# Side-chain swaps in a nanobody against GTP cyclohydrolase 1 feedback regulatory protein

The target was GTP cyclohydrolase 1 feedback regulatory protein from Endopterygota.

Target sequence: MEIPANILMSSGTYAYVAVKASIHASDSAVFGLSEVEVKALVKRFSDYHRNVINGVLLKASPLDVVNALGQLGYKVVATTGEAEIVWTMQRDI

Starting nanobody, numbered sequentially along the chain: QVQLVESGGGLVQAGGSLRLSCAASGFTDIIIEMAWYRQAPGKEREWVAAIYRIAGNAKYADSVKGRFTISRDNAKNTVYLQMNSLKPEDTAVYYCYVEGDSDYWGQGTQVTVSA

Backbone model:
């Protein structure tokens, strides 16, 4: 079967990331980013970057981070938590 | 495979305008930065302008501020350089630069500004 690569790429494949922080926090943890996505976010939020397990710590509020991920094409698809909130975000890849 | 296709160069009189384009294709992830560099004969390649995927603010070399405008169309993965009030010292080969999973360079397009 010969299927053009661009059709396969458009067939609903998704990337998921999670943002974790208290709503009023000045730092946010982000999980699931590709290496290229990490580079893009670190260029935007360059003041602070820490190596955490499977993620990065950005010196930015969670909503600033969610908005920046929106510029990469991510949309919030789920949110859970009380004192700490996790935003699960999805983009087409 | 990654391809950069530059266009828009040419010969123009001083005070004139040109618009350069660079279309990027073949990337499997986001493009972080798109930029223009230039190299005049006998000189080192120098940075002209850059634009980033996140925040999208453009940055310019001092020598072109107020005259050149960089912009990008993310849907087309294309970067533009609008060059106004061109001067003979703007004469150079202009190179497209793209940072994605790696660094990529175009083959260059000649801009010649006659007095």
């Amino acid at each position: 079967m010969e299927i053009p690569a661009n059709i396969l790429m458009s067939s609903g494949t998704y990337a998921y990331v999670a943002v974790k922080a208290s709503i009023h926090a000045s730092d946010s943890a982000v999980f699931g980013l590709s290496e290229v996505e990490v580079k893009a976010l670190v260029k935007r939020f360059s003041d602070y970057h820490r190596n955490v397990i499977n993620g990065v710590l950005l010196k930015a509020s969670p909503l600033d981070v969610v908005n920046a991920l929106g510029q990469l094409g991510y949309k919030v698809v789920a949110t859970t938590g009380e004192a700490e909130i996790v935003w699960t975000m999805q983009r087409d890849i | 495979q990654v391809q950069l296709v530059e266009s828009g160069g040419g010969l123009v009189q001083a005070g004139g305008s040109l618009r350069l384009s660079c279309a990027a294709s073949g990337f499997t992830d986001i493009i972080i930065e798109m930029a223009w560099y230039r190299q005049a004969p006998g000189k080192e390649r120098e940075w002209v302008a850059a634009i980033y995927r996140i925040a999208g603010n453009a940055k310019y070399a001092d020598s072109v501020k107020g005259r050149f405008t960089i912009s990008r169309d993310n849907a087309k993965n294309t970067v533009y350089l609008q060059m106004n009030s061109l001067k003979p010292e703007d004469t150079a080969v202009y190179y497209c630069y793209v940072e994605g999973d790696s660094d990529y360079w175009g083959q260059g397009t000649q801009v010649t500004v006659s007095a």

All structures and binding effects described here came from computation rather than measurement.

## Asparagine in place of Arg53

The mutant with asparagine in place of the binder's Arg53 was predicted to bind far more loosely than the reference, meaning the best design so far, here the starting nanobody. Arg53, in CDR2, had rested against the target's Leu72, and with asparagine the binder could not be placed reliably. A shorter side chain may have lacked the necessary reach, but that modest contact did not explain so large a loss.

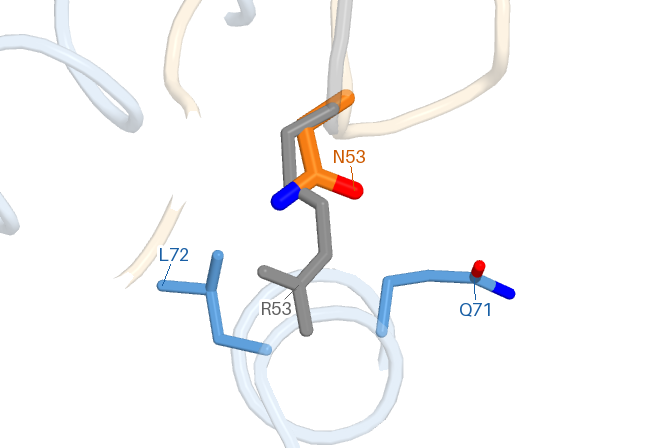
Asparagine in place of Arg53 near the target's Gln71 and Leu72, with the old side chain gray, the new one orange and target residues blue. Here and below, any dashes link polar atoms that lie close in one sampled model; the text counts only contacts that most of the models share.

## Lysine in place of Arg53

Lysine in place of Arg53 moved predicted binding downward. It only grazed the target's Gln71 and Leu72, while the binder's Asp29 lost its hydrogen bond to Ser34 and drew away from Val36 and Glu37. Positive charge alone evidently could not substitute for arginine in this setting, and the changes in CDR1 suggested that the whole binder had shifted a little.

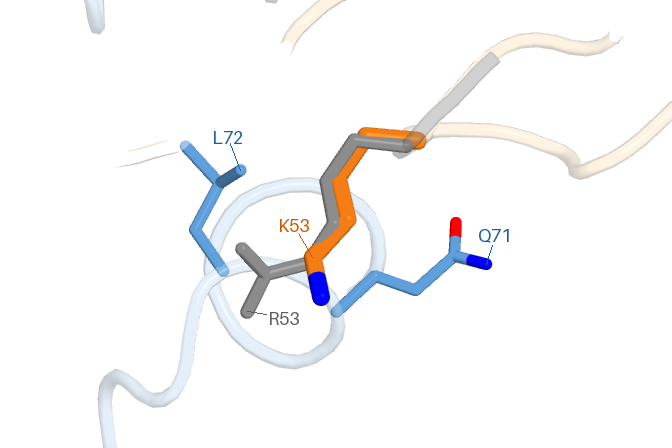
Lysine in place of Arg53, with the target's Gln71 and Leu72.

## Isoleucine in place of Asp29

Computationally, the mutant carrying isoleucine in place of Asp29 compared very unfavorably with the reference. This CDR1 aspartate had hydrogen-bonded to the target's Ser34, lain against Val36 and formed a salt bridge with Arg91, despite the like charge of Glu37 nearby. The mutant had no dependable binding mode, perhaps because a branched hydrocarbon suited this partly polar site poorly.

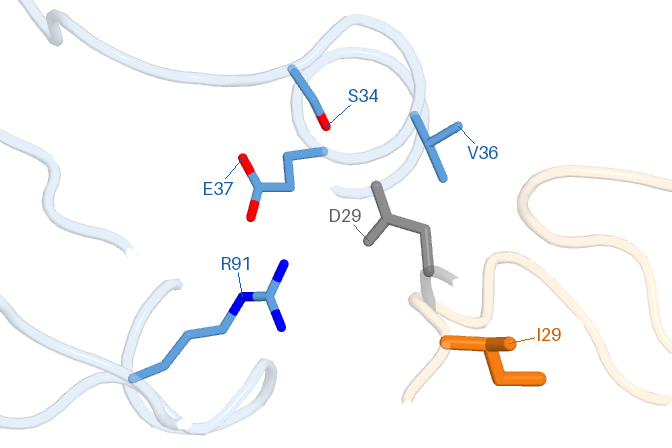
Isoleucine in place of Asp29, with the target's Ser34, Val36, Glu37 and Arg91.

## Aspartate in place of Ile30

When aspartate was put in place of Ile30, predicted binding fell sharply. The isoleucine, in CDR1, had nestled against the target's Val36, Glu37 and Leu72, whereas the mutant's position remained uncertain. A carboxylate there would probably have been costly to bury against hydrophobic side chains, and would also have faced repulsion from Glu37.

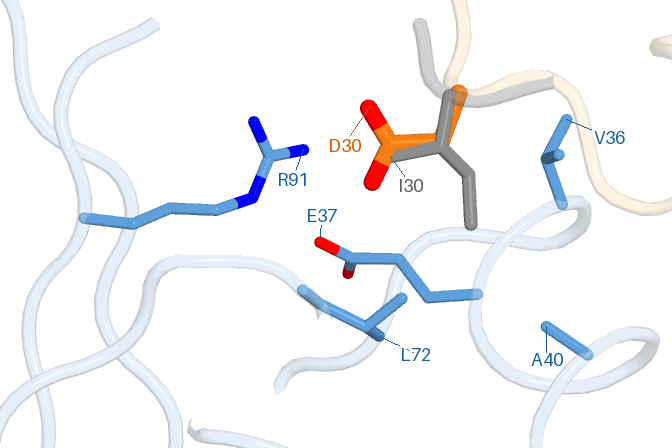
Aspartate in place of Ile30, laid onto the earlier design's pose, with the target's Val36, Glu37, Ala40, Leu72 and Arg91.

## Glutamate in place of Ile32

With glutamate in place of Ile32, binding was expected to be much weaker than the reference's. Ile32 of CDR1 had lain along a target helix, touching Val36, Lys39, Ala40 and Lys43. The lysines might have seemed inviting partners for an acid, yet no convincing complex emerged. The isoleucine had probably been covering their hydrocarbon stems, along with the valine and alanine, a task to which a charged group is ill suited.

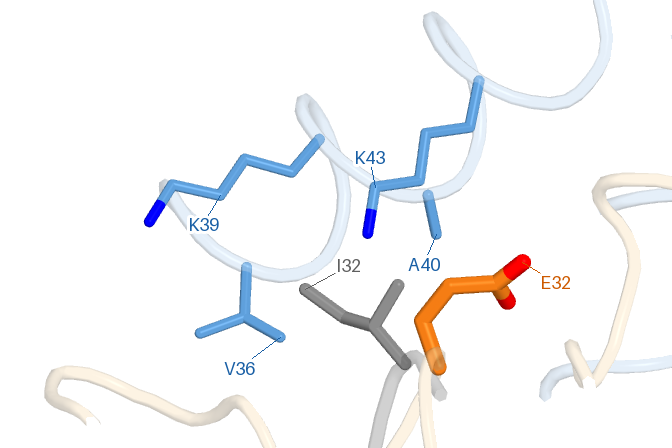
Glutamate in place of Ile32, with the target's Val36, Lys39, Ala40 and Lys43.

## Lysine in place of Asp29

The predicted verdict on lysine in place of Asp29 was brief: much worse. The binder no longer settled into a credible position. Reversing the charge might have attracted the target's Glu37, but it also set a long, positive side chain where aspartate had paired with Arg91 and bonded to Ser34, which may have mattered more.

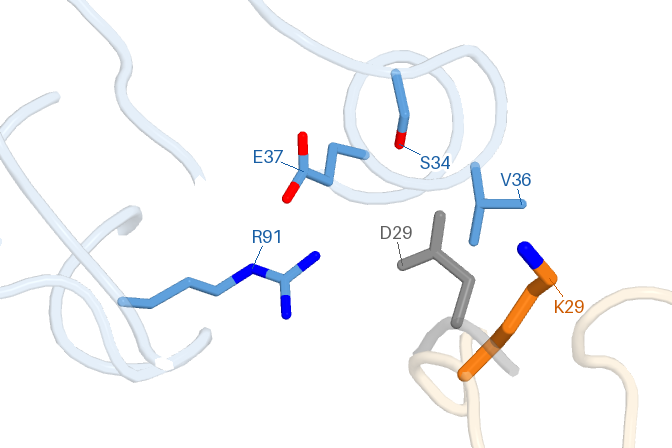
Lysine in place of Asp29, with the target's Ser34, Val36, Glu37 and Arg91.

## Tyrosine, lysine and methionine in place of Ile32, Gly100 and Asp101

The mutant with tyrosine in place of Ile32, lysine in place of Gly100 and methionine in place of Asp101 was modelled as a far looser binder than the reference. Ile32 had fitted closely against the target helix, while in CDR3 Gly100 had skimmed the target's Val36, and Asp101 both Val36 and Lys39. All the swaps added bulk, so crowding could explain why no reliable arrangement was found, but none could be blamed individually.

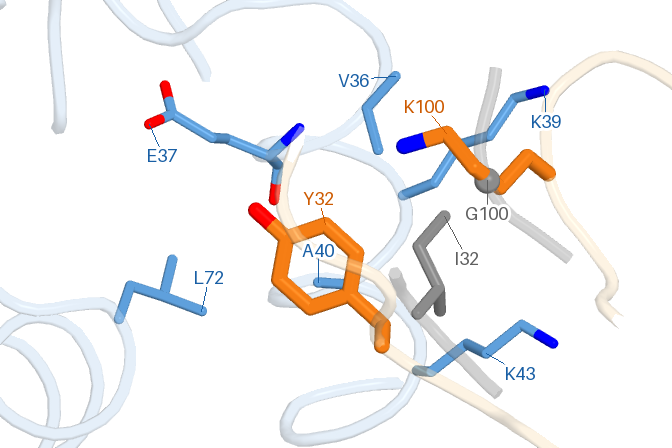
Tyrosine in place of Ile32 and lysine in place of Gly100, laid onto the earlier design's pose, with the target's Val36, Glu37, Lys39, Ala40, Lys43 and Leu72.

## Glutamate in place of Asp29

For glutamate in place of Asp29, the computed direction of binding was downward. The longer acid only brushed the target's Ser34 and Val36, without the former hydrogen bond or the salt bridge to Arg91, and the binder's Arg53 lost its hold on Leu72. Keeping the charge was less damaging than removing or reversing it, but the site appeared to select for length too.

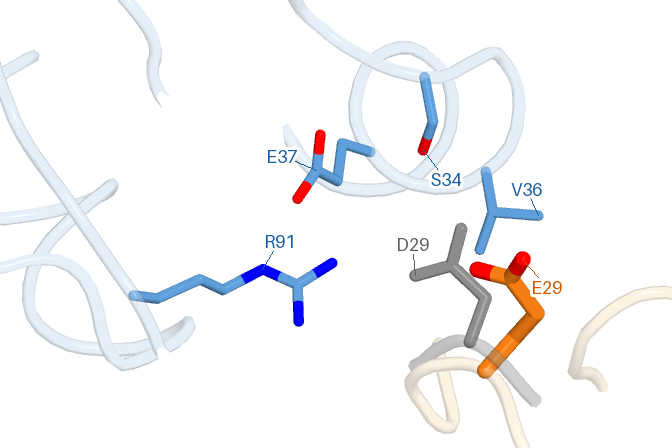
Glutamate in place of Asp29, with the target's Ser34, Val36, Glu37 and Arg91.

## Threonine in place of Tyr52

In the computation, the binder carrying threonine in place of Tyr52 bound more favorably than the reference. Both side chains at this CDR2 position lay against the target's Lys43, so the aromatic ring was apparently dispensable. The contacts did not account for the gain, especially as the binder's Arg53 slipped away from Leu72. This mutant became the reference.

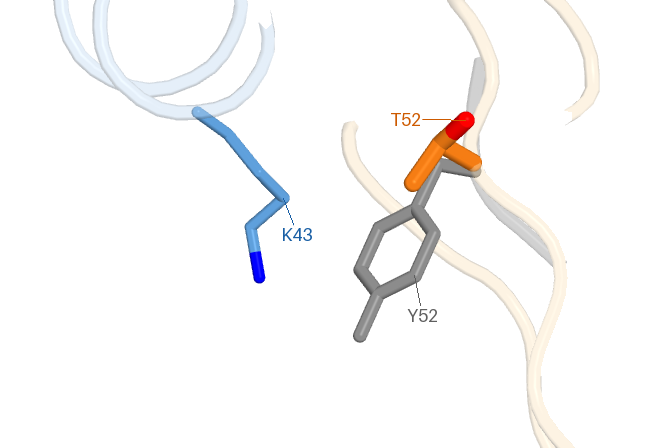
Threonine in place of Tyr52, with the target's Lys43.

## Asparagine in place of Arg53, alongside Thr52

Putting asparagine in place of Arg53 in the new reference sent predicted binding steeply down. The arginine had by now been only lightly touching the target's Gln71 and Leu72, yet the mutant again lacked a trustworthy binding mode. Direct contacts offered little explanation, and an effect on the shape of CDR2 was one possibility.

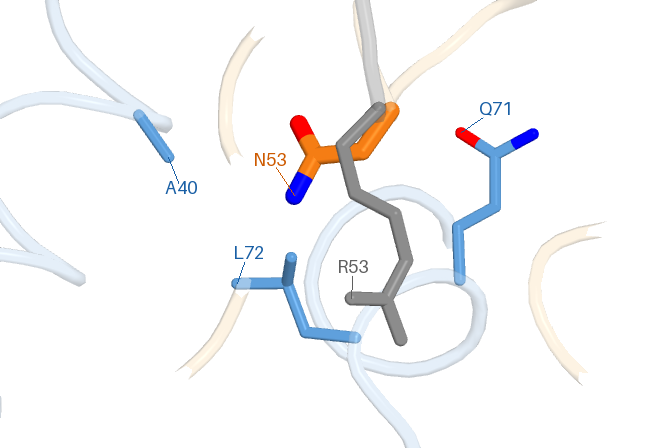
Asparagine in place of Arg53, with the target's Ala40, Gln71 and Leu72.

## Tyrosine in place of Ala55

The mutant with tyrosine in place of Ala55 was expected to bind more strongly than the reference. Alanine, in CDR2, had offered only a hydrogen bond from its backbone to the target's Gln71. Tyrosine kept that bond, lay against Arg44, Ala68 and Gln71, and hydrogen-bonded to the backbone of Ala68. Nearby, the binder's Arg53 regained Leu72 and Ile54 reached Gln71.

A broad ring with a polar tip seemed well matched to this mixed surface, covering area that a methyl group could not. The new reference carried both Thr52 and Tyr55.

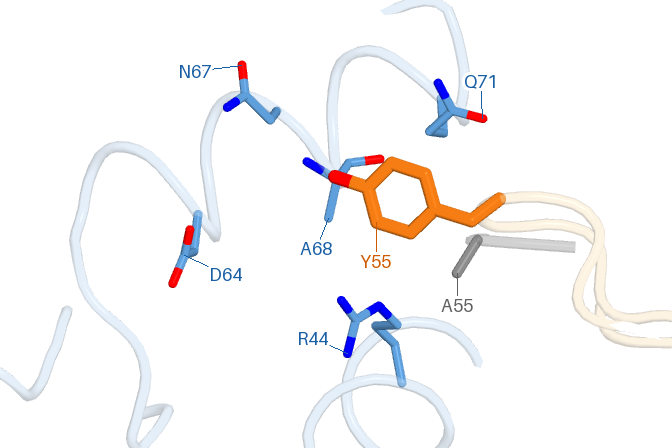
Tyrosine in place of Ala55, with the target's Arg44, Asp64, Asn67, Ala68 and Gln71.

## Aspartate in place of Asn57

In a word, the predicted effect of aspartate in place of Asn57 was neutral. The CDR2 asparagine had made no lasting contact, whereas aspartate formed a salt bridge with the target's Arg44. The binder's Ile54, however, lost contact with that same arginine. The changes may have cancelled, and exposed salt bridges often yield little because water competes for both charges. The reference was unchanged.

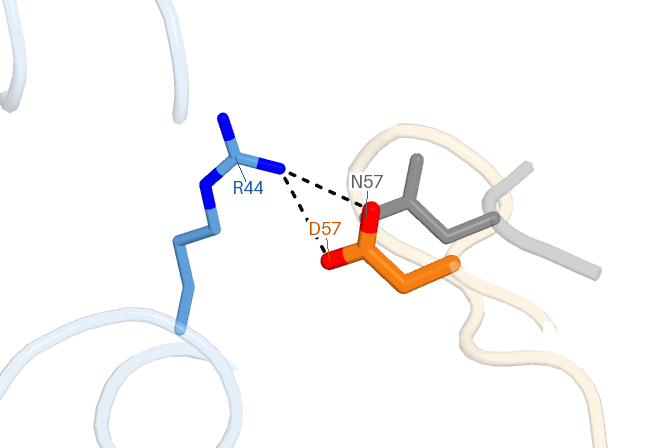
Aspartate in place of Asn57, with the target's Arg44.

## Valine in place of Ile32, and threonine in place of Arg53 and Gly100

Valine in place of Ile32, combined with threonine in place of both Arg53 and Gly100, gave a binder predicted to be looser than the reference. Val32 still met the target's Lys39, Ala40 and Lys43 but no longer Val36. Arg53 had been lying against Leu72 and hydrogen-bonding to the backbone of Gln71, and Thr53 scarcely reached either. The binder's Asp29 also lost its bond to Ser34.

Thr100 gained a hydrogen bond through its backbone to the target's Lys39. The losses presumably outweighed it, although the swaps could not be judged separately.

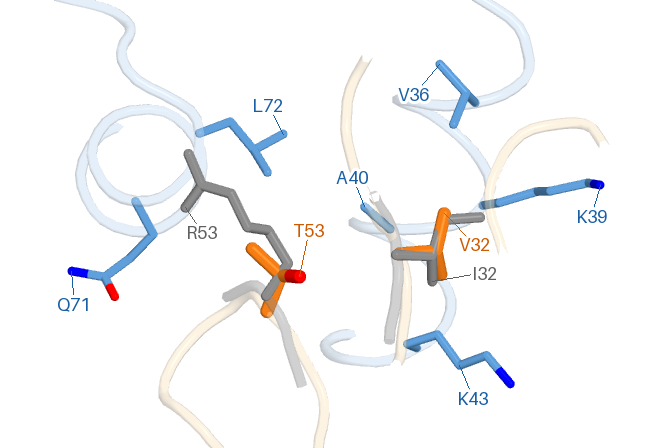
Valine in place of Ile32 and threonine in place of Arg53, with the target's Val36, Lys39, Ala40, Lys43, Gln71 and Leu72.

## Asparagine, aspartate and serine in place of Arg53, Asn57 and Gly100

With asparagine in place of Arg53, aspartate in place of Asn57 and serine in place of Gly100, predicted binding moved upward. Asp57 again paired with the target's Arg44. Asn53 gave up arginine's closer contacts and merely grazed Gln71 and Leu72, while Ser100, like the glycine, skimmed Val36. The binder's Asp29 moved away from the like-charged Glu37 but lost its bonds to Ser34 and Arg91.

These contacts did not readily explain the gain, and no single swap could take the credit. Asn53 had been strongly disfavored before Tyr55 was present, and Asp57 alone had been neutral, so their effects seemed to depend on the surrounding residues. All three swaps passed into the reference.

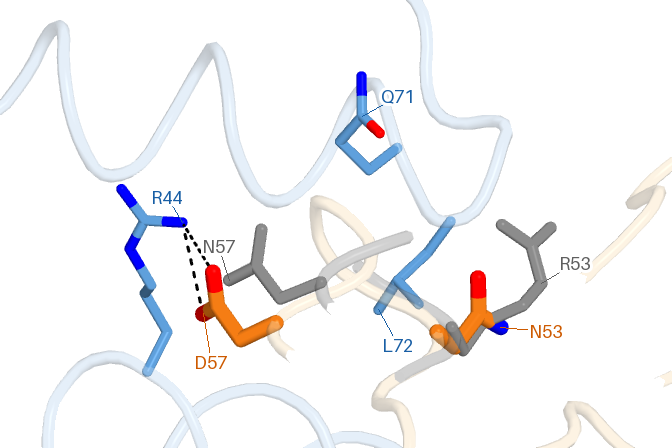
Asparagine in place of Arg53 and aspartate in place of Asn57, with the target's Arg44, Gln71 and Leu72.

## Proline in place of Ile54

The binder carrying proline in place of Ile54 was computed to bind far less favorably than the reference. This CDR2 isoleucine had bridged the target's helices, touching Ala40 and Leu41 on one side and Ala68, Gln71 and Leu72 on the other. The mutant could not be positioned with any assurance. Proline probably filled this hydrophobic space poorly, and its ring may have distorted the loop.

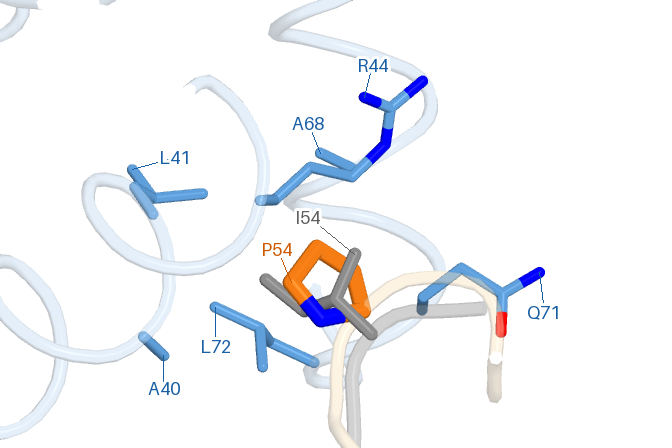
Proline in place of Ile54, with the target's Ala40, Leu41, Arg44, Ala68, Gln71 and Leu72.

## Isoleucine, phenylalanine and aspartate in place of Asp29, Glu99 and Ser100

When isoleucine was put in place of Asp29, phenylalanine in place of Glu99 and aspartate in place of Ser100, predicted binding dropped greatly. Asp29 had been resting on the target's Val36, with Ser100 just reaching it, and Glu99 of CDR3 had formed a salt bridge with Lys43. No well-defined complex remained. Losing that bridge may have contributed, but Ile29 had already been damaging alone, and the blame could not be divided.

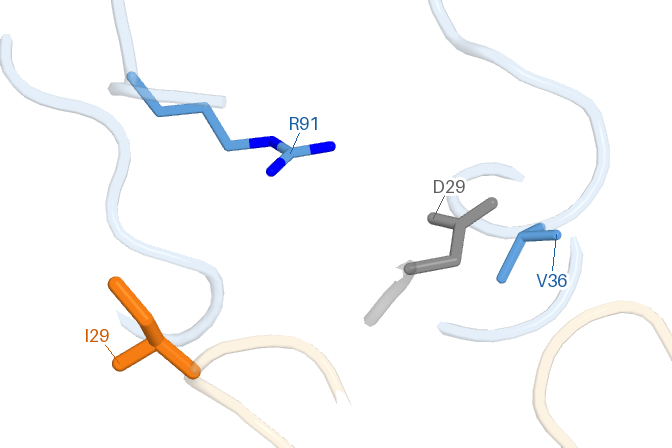
Isoleucine in place of Asp29, laid onto the earlier design's pose, with the target's Val36 and Arg91.

## What the target wanted from a binder

The best design carried Thr52, Asn53, Tyr55, Asp57 and Ser100. It was predicted to bind far better than the starting nanobody, with a confidently modelled interface.

Final sequence: QVQLVESGGGLVQAGGSLRLSCAASGFTDIIIEMAWYRQAPGKEREWVAAITNIYGDAKYADSVKGRFTISRDNAKNTVYLQMNSLKPEDTAVYYCYVESDSDYWGQGTQVTVSA

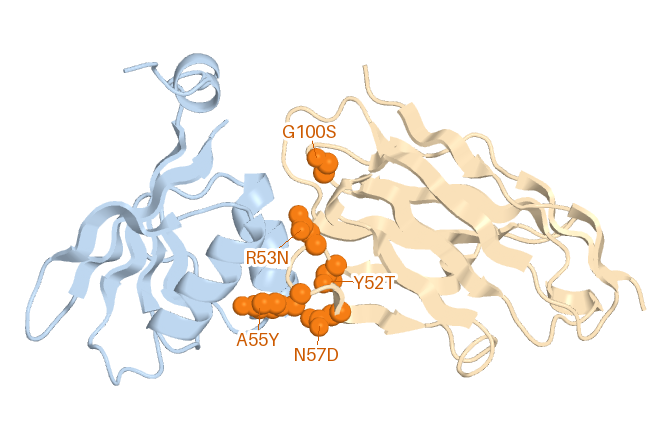
The final complex, with the target pale blue, the binder pale orange and side chains that differ from the start as orange spheres.

The predictions favored branched hydrophobic side chains at the center: the binder's Ile30 and Ile32 around the target's Val36 and Ala40, and Ile54 between the helices. Beside them, they preferred a tyrosine at position 55, reaching the target's Arg44, Ala68 and Gln71, and threonine over tyrosine at position 52.

Acids lined the edge, with the binder's Glu33 and Glu99 paired to Lys43 and Asp57 to Arg44. Glu33 was never varied, Glu99 was changed only in combination, and Asp57 brought no predicted gain alone. Position 29 favored aspartate over every alternative tried, although it finally retained only its contact with the target's Val36.

The predictions argued against acids at binder positions 30 and 32, proline at 54, and enlarging 32, 100 and 101 together. At position 53 they favored arginine in every single swap, and accepted asparagine only in the company of Tyr55, Asp57 and Ser100.